Engineer: The target is an RES domain-containing protein from Lujinxingiaceae: MHAFRLTDAKYASTAFDGEGARRFGGRWNHRGSAVAYTSESLALATLEQLVHVAAGIPLNNRVAIRVDIPPELPIRTILPDQLPEDWRRVDGLRALKTLGSEWLLSQESALLRVPSVIIPSEFNLLINPAHPDLERLHFHPPEPFEFDPRLLS

The starting binder is a nanobody, numbered sequentially along its chain: QVQLQESGGGLVQPGGSLRLSCAASGFLLDGYAMGWFRQAPGKEREFVAASLSGVDSTNYADSVKGRFTISTDNAKNTVYLQMNSLNSGDTAVYYCAADKEDGYGEFHGKDPDYWGQGTQVTVSS

This is the structural model for those sequences.
């Protein structure tokens, strides 16, 4: 199994330390807990970048980082039917943050597979950087990534 | 040109209040995480507060929690920092910063894309 993260090249060496999520929170975590966000496909990772950026904001200097996941590692999966009906709306964000934060504190797995709010039949993969199994993941070298110009207009 | 311009700094007595403003030009705050940082003489720049538009969330450094409030006004393209119950430890140059979200409703904040020039806050008796 593998996952991808797109990030600004200036963050490539810290892309998986979860520090941004720890300091500021994210969709699936309250502030205070480190977690790294990835997608199961590079296409989904691309969409996750594009939906949070206003038109005209430069997205140059991006890198893609592949993560290989040994098949024997536990992965917890949250399915869409396990989520509140409003999970894709702002009103549903608190439930998502609570579920992800409970998983982080539990230490039950290094990996949590969650539905994408963008493409709900597809999954993002959360990585707990504090979990002992982190050392078993293989993080590939960053590779330069360029968006097709038509995606940025 | 992209620009962040802070204002509202000054001299204040201990226990007093100030409101800092940061007006953005050349870009819209929507889609950015906005933050306040400060640097006291001889010290490294430190995080004070942040507001994340994509997840409707605010954060504070422990040293300012309960005393400072960050807010944004997208119609005015401006971020505010309300500072109450000021003490001598709050004396610093305060910087506004903007960083693009790094996908998933998240951003790093270690090396923001844009910085203001700073505004001096001095707390003295």
């Amino acid at each position: 199994m593998h996952a991808f993260r797109l990030t600004d090249a200036k963050y490539a060496s810290t892309a998986f330390d979860g520090e941004g999520a720890r300091r500021f929170g994210g969709r699936w975590n309250h502030r205070g807990s480190a977690v790294a966000y990835t997608s199961e496909s590079l296409a989904l990772a691309t969409l996750e970048q594009l939906v949070h950026v206003a038109a005209g904001i430069p997205l140059n200097n991006r890198v893609a980082i592949r993560v290989d996941i040994p098949p024997e590692l536990p992965i917890r999966t949250i399915l869409p039917d396990q989520l509140p009906e409003d999970w894709r709306r702002v009103d549903g964000l608190r439930a998502l943050k609570t579920l992800g934060s409970e998983w982080l504190l539990s230490q039950e797995s290094a990996l949590l597979r969650v539905p994408s709010v963008i493409i709900p039949s597809e999954f993002n993969l959360l990585i707990n950087p504090a979990h002992p199994d982190l050392e078993r993941l293989h993080f590939h070298p960053p590779e330069p990534f360029e968006f097709d110009p038509r995606l940025l207009s | 040109q992209v620009q962040l311009q802070e204002s509202g700094g000054g001299l204040v007595q201990p226990g007093g209040s100030l409101r800092l403003s940061c007006a953005a030009s050349g870009f819209l705050l929507d889609g950015y995480a906005m933050g306040w940082f400060r640097q006291a003489p001889g010290k490294e720049r430190e995080f004070v507060a942040a507001s994340l538009s994509g997840v409707d969330s605010t954060n504070y450094a422990d040293s300012v929690k309960g005393r400072f409030t960050i807010s944004t006004d997208n119609a005015k393209n401006t971020v505010y920092l309300q500072m109450n119950s000021l003490n001598s430890g709050d004396t610093a140059v305060y910087y506004c910063a903007a960083d693009k979200e790094d996908g998933y409703g998240e951003f790093h904040g270690k090396d923001p894309d844009y910085w203001g020039q700073g505004t001096q806050v001095t707390v003295s008796s």

Analyst: All structures and binding effects here are computed, not measured.

Engineer: Is G31Y/G105N/E106D in the binder harmful or helpful?

Analyst: Very harmful, the predictions suggest, so the starting design remains the baseline. The binder's G31 in CDR1 and G105 in CDR3 only graze the target, while its E106 forms a salt bridge with target R5 and rests against target Y37. The swaps add bulk at both glycines and shorten the acid. No reliable pose emerges, so the contacts cannot say which change matters.

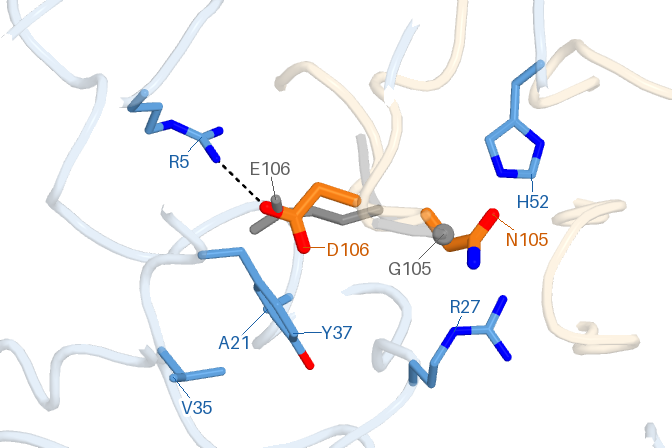
Close-up of E106D and G105N near target R5, R27 and Y37, with old side chains gray, new ones orange and target residues blue. Throughout, dashed lines are the polar contacts of just the one model drawn; the description keeps to bonds found in a majority of the models.

Engineer: Is K100S/Y104G/H108Y likely to be harmful to binding?

Analyst: Yes, predicted binding falls sharply, and the baseline stays. Beforehand, binder K100 lies against target I57 and binder H108 against target Y11. Binder Y104 nestles among target Y37, T38, E48 and N124, hydrogen bonding to S39. Removing that ring plausibly leaves a hole, but the swaps come together and this design cannot be placed with confidence.

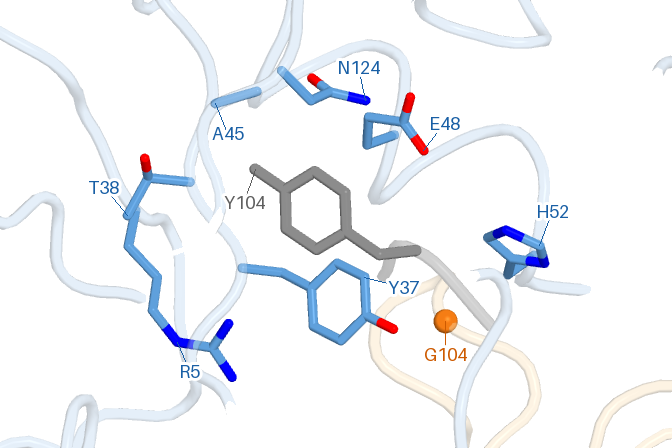
Y104G laid onto the earlier design's pose, among target Y37, T38, E48 and N124.

Engineer: True or false: G26L/Y32F/G109Y makes the nanobody a weaker binder.

Analyst: False; it is predicted to be stronger and becomes the baseline. Binder Y109 lies against target F24, which the glycine only brushed. Binder F32 keeps the tyrosine's contact with target I57, and position 26 has no lasting contact before or after. Covering the target's hydrophobic F24 may explain the gain, despite a lost salt bridge between binder K110 and target D17, though no swap is isolated.

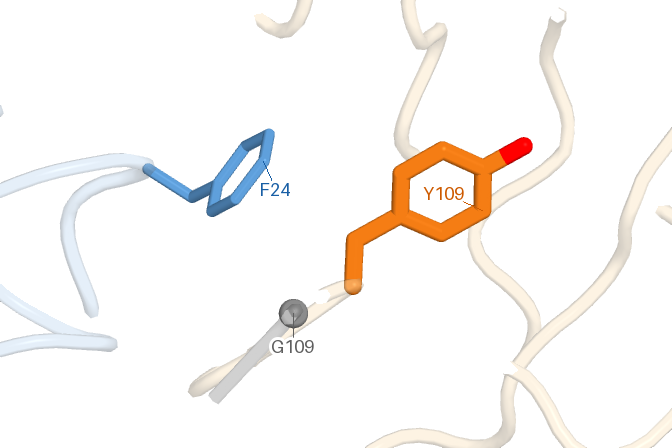
Close-up of G109Y beside target F24.

Engineer: Should E101Y/D102S/Y114D go into the affinity-maturation round?

Analyst: No; it seems to undermine modelled binding badly. Binder D102 forms salt bridges with target R5 and R62, plus hydrogen bonds to target T7 and Q49. Serine makes backbone hydrogen bonds there but cannot balance the arginines' charge, a plausible cause. Binder Y101 adds packing against target Q49 and H52, while binder D114 loses the tyrosine's faint contact with target I57 and P58.

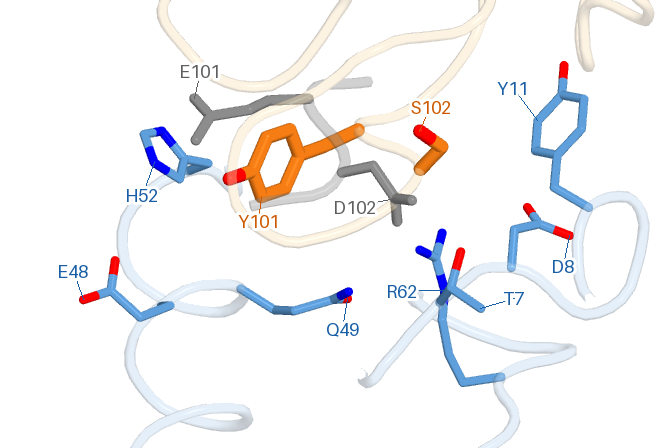
D102S and E101Y with target T7, Q49, H52 and R62.

Engineer: Would ordering E106D alone give me a better binder than I have now?

Analyst: No, the prediction is an equivalent binder, so E106 stays. The shorter acid still pairs with target R5 and touches target A21, adding contact with Y37 nearby. In this baseline, either length seems able to reach the arginine.

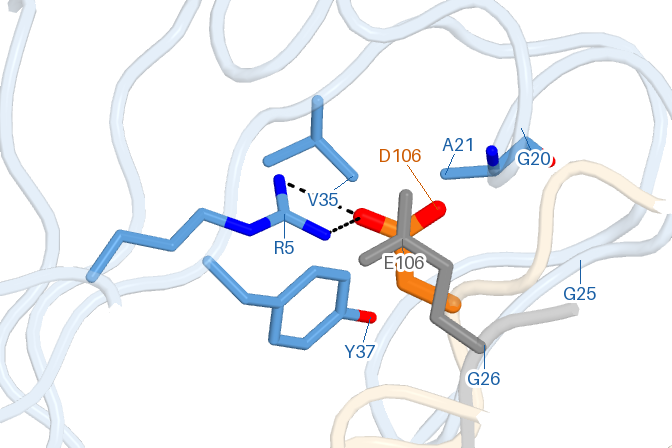
E106D with target R5, A21 and Y37.

Engineer: Does G31Y/L52I/K100R/G105N improve binding, or is it a liability?

Analyst: It improves predicted binding, and all four swaps join the baseline. Where glycines offered little, binder Y31 now rests on target H52 and A54, and binder N105 hydrogen bonds to target R27. Binder R100 retains the lysine's packing against target L59 and adds hydrogen bonds to that loop's backbone at I57 and P58. Binder I52 meets target F24, as leucine did. Credit cannot be divided, but G31Y and G105N, both in the first design, are evidently acceptable in this setting.

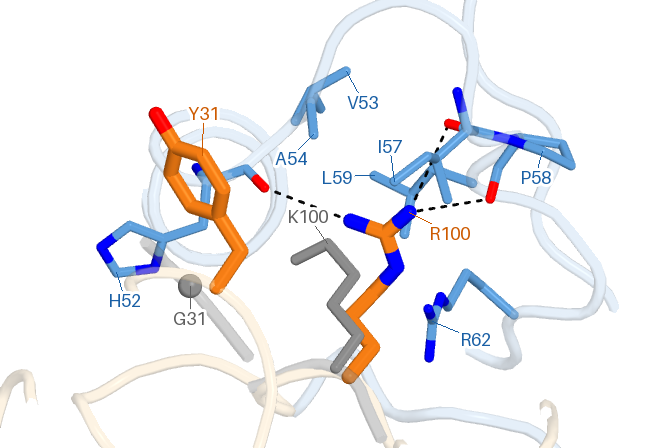
K100R and G31Y with target H52, A54, I57, P58 and L59.

Engineer: Is N105L harmful or helpful?

Analyst: Neither, going by the predictions, so N105 remains. Leucine gives up the hydrogen bond to target R27 but lies against target G26, R27 and L93. The added nonpolar contact may offset the lost polar one.

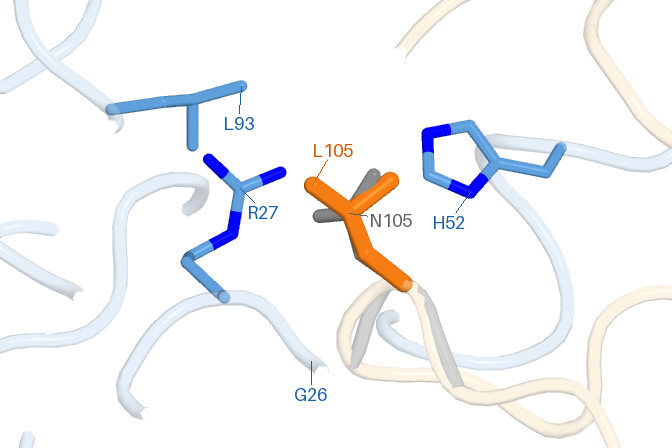
N105L with target G26, R27 and L93.

Engineer: Is E101D/D102E/E106D/D113V likely to be harmful to binding?

Analyst: Yes, a large loss is expected, and none is kept. Binder D101 still holds target H52, and binder D106 still pairs with target R5. The longer E102, however, keeps its salt bridge to target R62 and loses the one to R5. Target K10 also loses its bridges to binder positions 113 and 99. The broken charge pairs may be responsible, so even acid-for-acid swaps deserve caution.

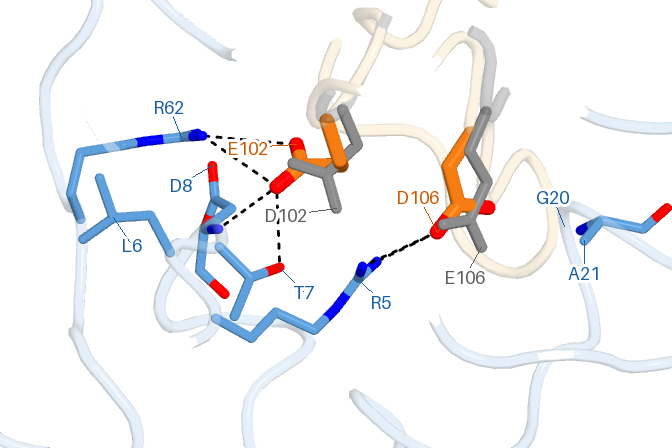
D102E and E106D with target R5, T7, A21 and R62.

Engineer: True or false: V55P/D99E/P112L weakens the binder.

Analyst: True, it is computed to be weaker, and the baseline holds. Binder D99 pairs with target K10 and hydrogen bonds to target Y11; glutamate leaves both for target H52. Binder P55 reaches target L93, R94 and K97 where valine had no stable contact, and binder L112 loses the proline's light touch on target K10 and Y11. The whole pose moves, making blame hard to assign.

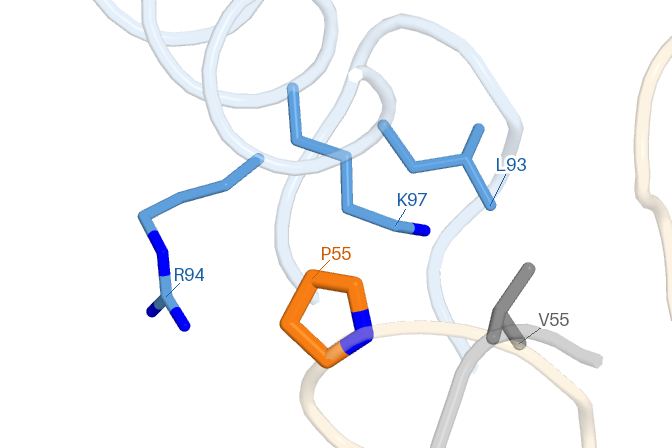
V55P near target L93, R94 and K97, with the old binder laid onto the new pose.

Engineer: Should V55I go into the affinity-maturation round?

Analyst: Yes; it seems to boost predicted binding and enters the baseline. The slightly larger CDR2 side chain just reaches target F24 and G25, whereas valine made no lasting contact. Elsewhere, binder D111 gains packing against target Y11, while binder Y109 loses a backbone hydrogen bond to target R23. These small changes do not really explain the gain.

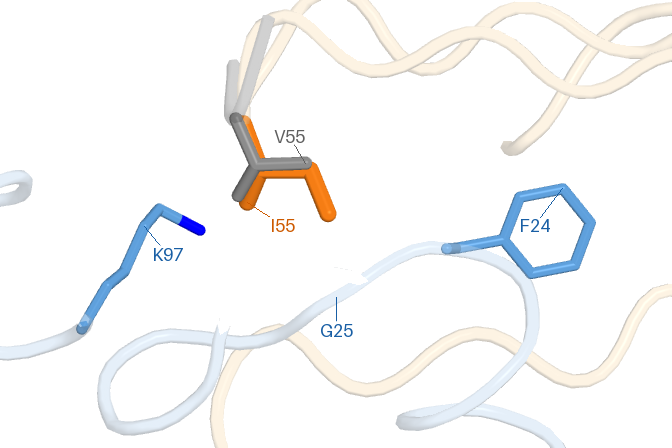
V55I with target F24, G25 and K97.

Engineer: Would ordering G103F give me a better binder than I have now?

Analyst: No, a much worse one is predicted, so glycine stays. Binder G103 skims target E48 and Q49. Phenylalanine presses against target Y37, E48 and N124, the surface binder Y104 uses, and hydrogen bonds from binder R100 to target I57 and binder E101 to target H52 disappear. The ring may crowd its neighbor, or the loop may need glycine's backbone freedom.

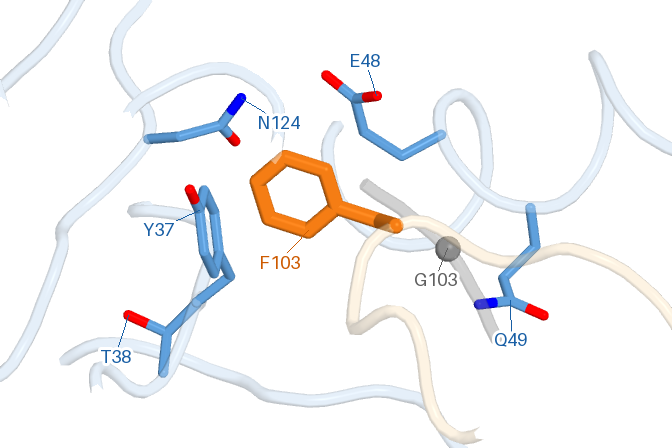
G103F with target Y37, E48, Q49 and N124.

Engineer: Does L26G/Y31G/N105F/Y109G improve binding, or is it a liability?

Analyst: It is a serious liability in the predictions and is set aside. In the baseline, binder L26, Y31 and Y109 cover target I57, H52 and F24, respectively, and glycines hardly reach them. Binder F105 trades the hydrogen bond to target R27 for packing against target R27 and H52. Since leucine lost that bond without apparent cost, the stripped packing or phenylalanine's bulk is a likelier cause.

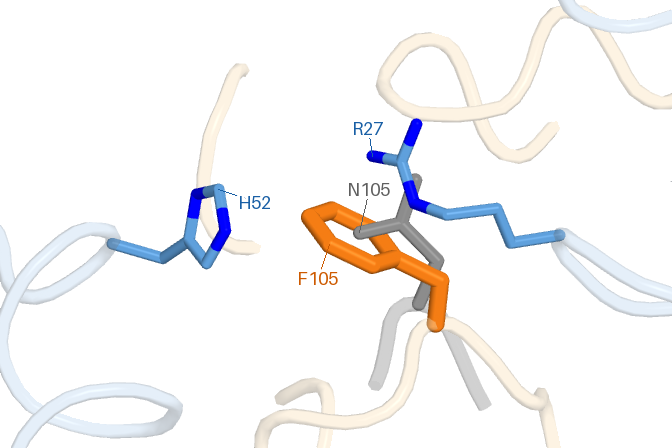
N105F with target R27 and H52.

Engineer: Is L29V/G103F/H108D harmful or helpful?

Analyst: Very harmful, as modelled, leaving the baseline unchanged. Binder position 29 has no stable target contact either way. Binder D108 forms a salt bridge with target K10 but gives up the histidine's packing on target Y11, and binder D99 loses its own bridge to that lysine as the pose shifts. Binder F103 again meets target Y37, E48 and N124. It was damaging alone, so this says little about the other swaps.

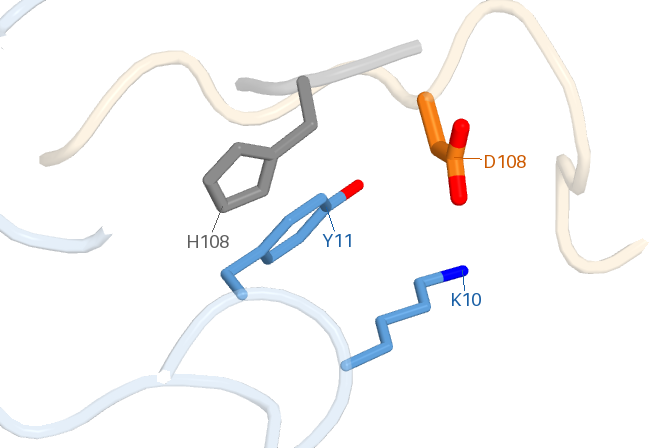
H108D near target K10 and Y11, with the old binder laid onto the new pose.

Engineer: Is L26I/R100V/Y104E/D113L likely to be harmful to binding?

Analyst: Yes, computed binding drops steeply, and nothing carries forward. Binder E104 gains a salt bridge to target R27, but loses much of the tyrosine's packing and puts negative charge beside target E48. Binder V100 cannot make arginine's hydrogen bonds to the target backbone, binder L113 cannot pair with target K10, and binder I26 only grazes target I57. The pose shifts too, and any of these could contribute.

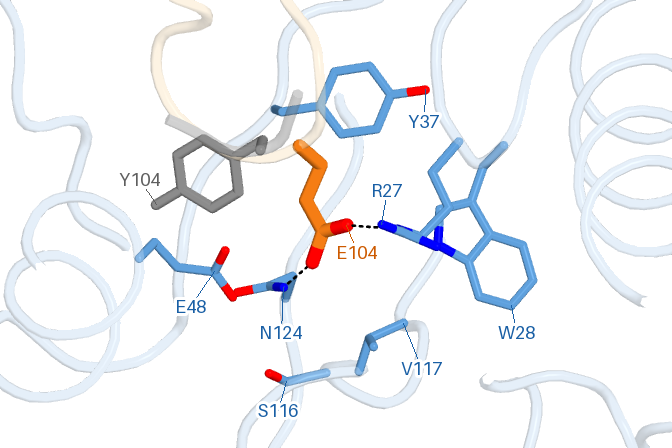
Y104E with target R27, Y37, E48 and N124.

Engineer: True or false: E106D, on the present baseline, makes a weaker binder.

Analyst: True, it is predicted to be weaker, so E106 is retained. Aspartate preserves the salt bridge to target R5 and adds contact with target Y37. However, binder D102 loses its backbone hydrogen bond to target R5, and binder Y104 loses packing on that arginine and a backbone hydrogen bond to target E48. The same swap was neutral earlier, which suggests its cost depends on the surrounding loop.

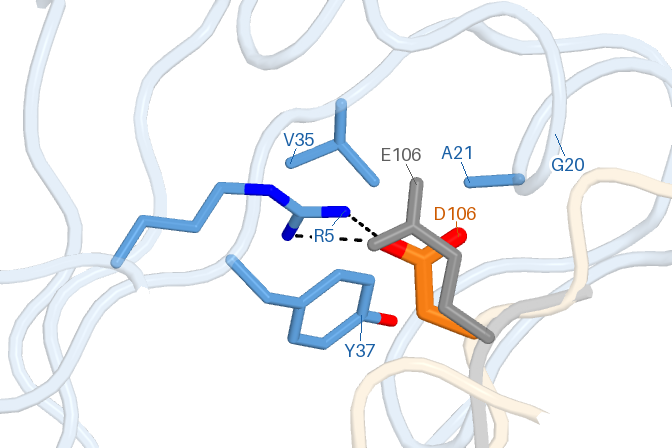
E106D with target R5, G20, A21 and Y37.

Engineer: Should D102T go into the affinity-maturation round?

Analyst: No; it is expected to undermine binding. Threonine touches target Y11 and keeps a backbone hydrogen bond to target Q49, but the salt bridges to target R5 and R62 vanish, along with side-chain hydrogen bonds to target T7 and Q49. This lone swap supports the idea that the site prefers a negative charge.

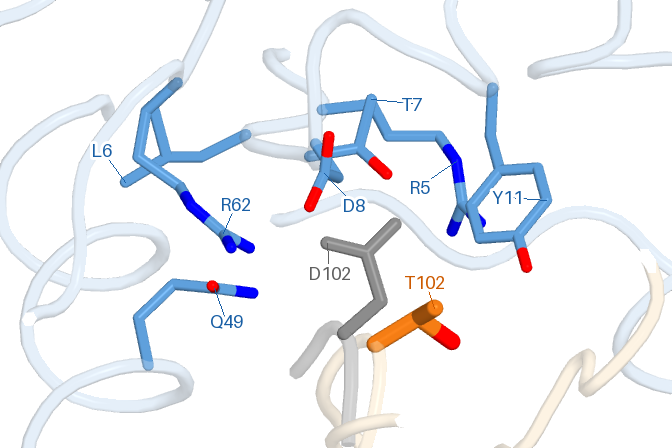
D102T with target R5, T7, Y11, Q49 and R62.

Engineer: Would ordering L28T/I55V/E101A/H108R give me a better binder than I have now?

Analyst: No, an equivalent one by prediction, so the baseline stands. Binder A101 still touches target H52 but loses the hydrogen bond to it. Binder R108 keeps the histidine's contacts and adds hydrogen bonds to target T14, while binder T28 and V55 lose only glancing contacts. Gains and losses may cancel.

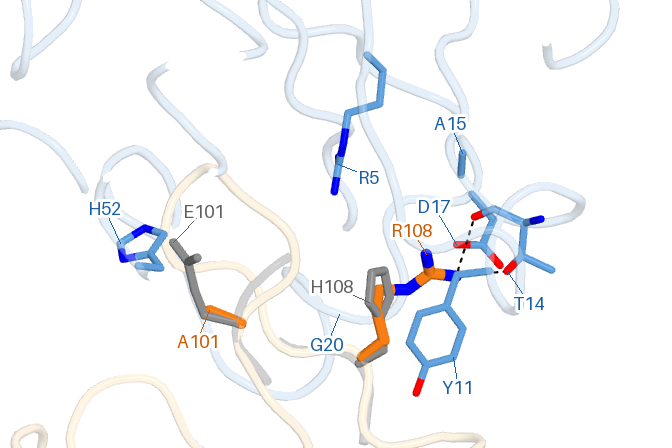
H108R and E101A with target Y11, T14 and H52.

Engineer: Which design is best overall?

Analyst: The one carrying G26L/G31Y/Y32F/L52I/V55I/K100R/G105N/G109Y. Its interface is confidently modelled, and it is predicted to bind far better than the start.

Its sequence is: QVQLQESGGGLVQPGGSLRLSCAASLFLLDYFAMGWFRQAPGKEREFVAASISGIDSTNYADSVKGRFTISTDNAKNTVYLQMNSLNSGDTAVYYCAADREDGYNEFHYKDPDYWGQGTQVTVSS

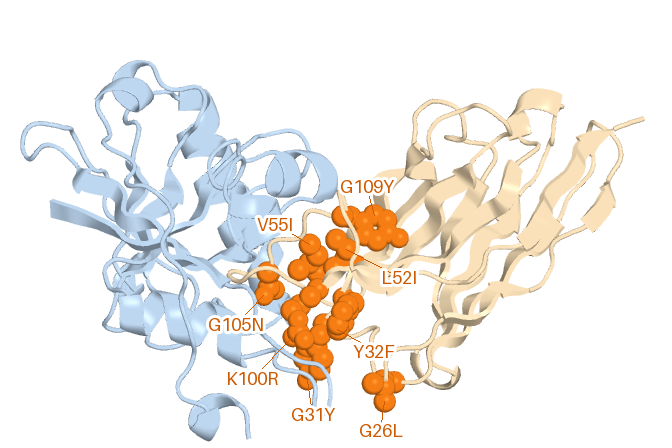
The whole final complex, with the target pale blue, the binder pale orange and side chains that differ from the start as orange spheres.

Engineer: What does this target want from a binder?

Analyst: The predictions favor a CDR3 that brings acids to the target's basic residues: D102 for target R5 and R62, E106 for target R5, and D99 and D113 for target K10. They also favor glycine at binder 103, next to a tyrosine at 104 that fills the site around target Y37 and E48.

Around that core, the favored design covers target F24 with binder A50, I52 and Y109, target I57 with binder L26 and F32, and target H52 with binder Y31, while binder R100 hydrogen bonds to the target backbone. Support for the swaps among these comes from combined changes. Binder position 55 does better with isoleucine than valine, and 105 accepts asparagine or leucine.

In the binder, the predictions argue against a bulky ring at 103, removing the charge at 102 and shortening E106 in the final loop. Less directly, they warn against replacing Y104, disturbing the acids that face target K10, or cutting the packing side chains back to glycine.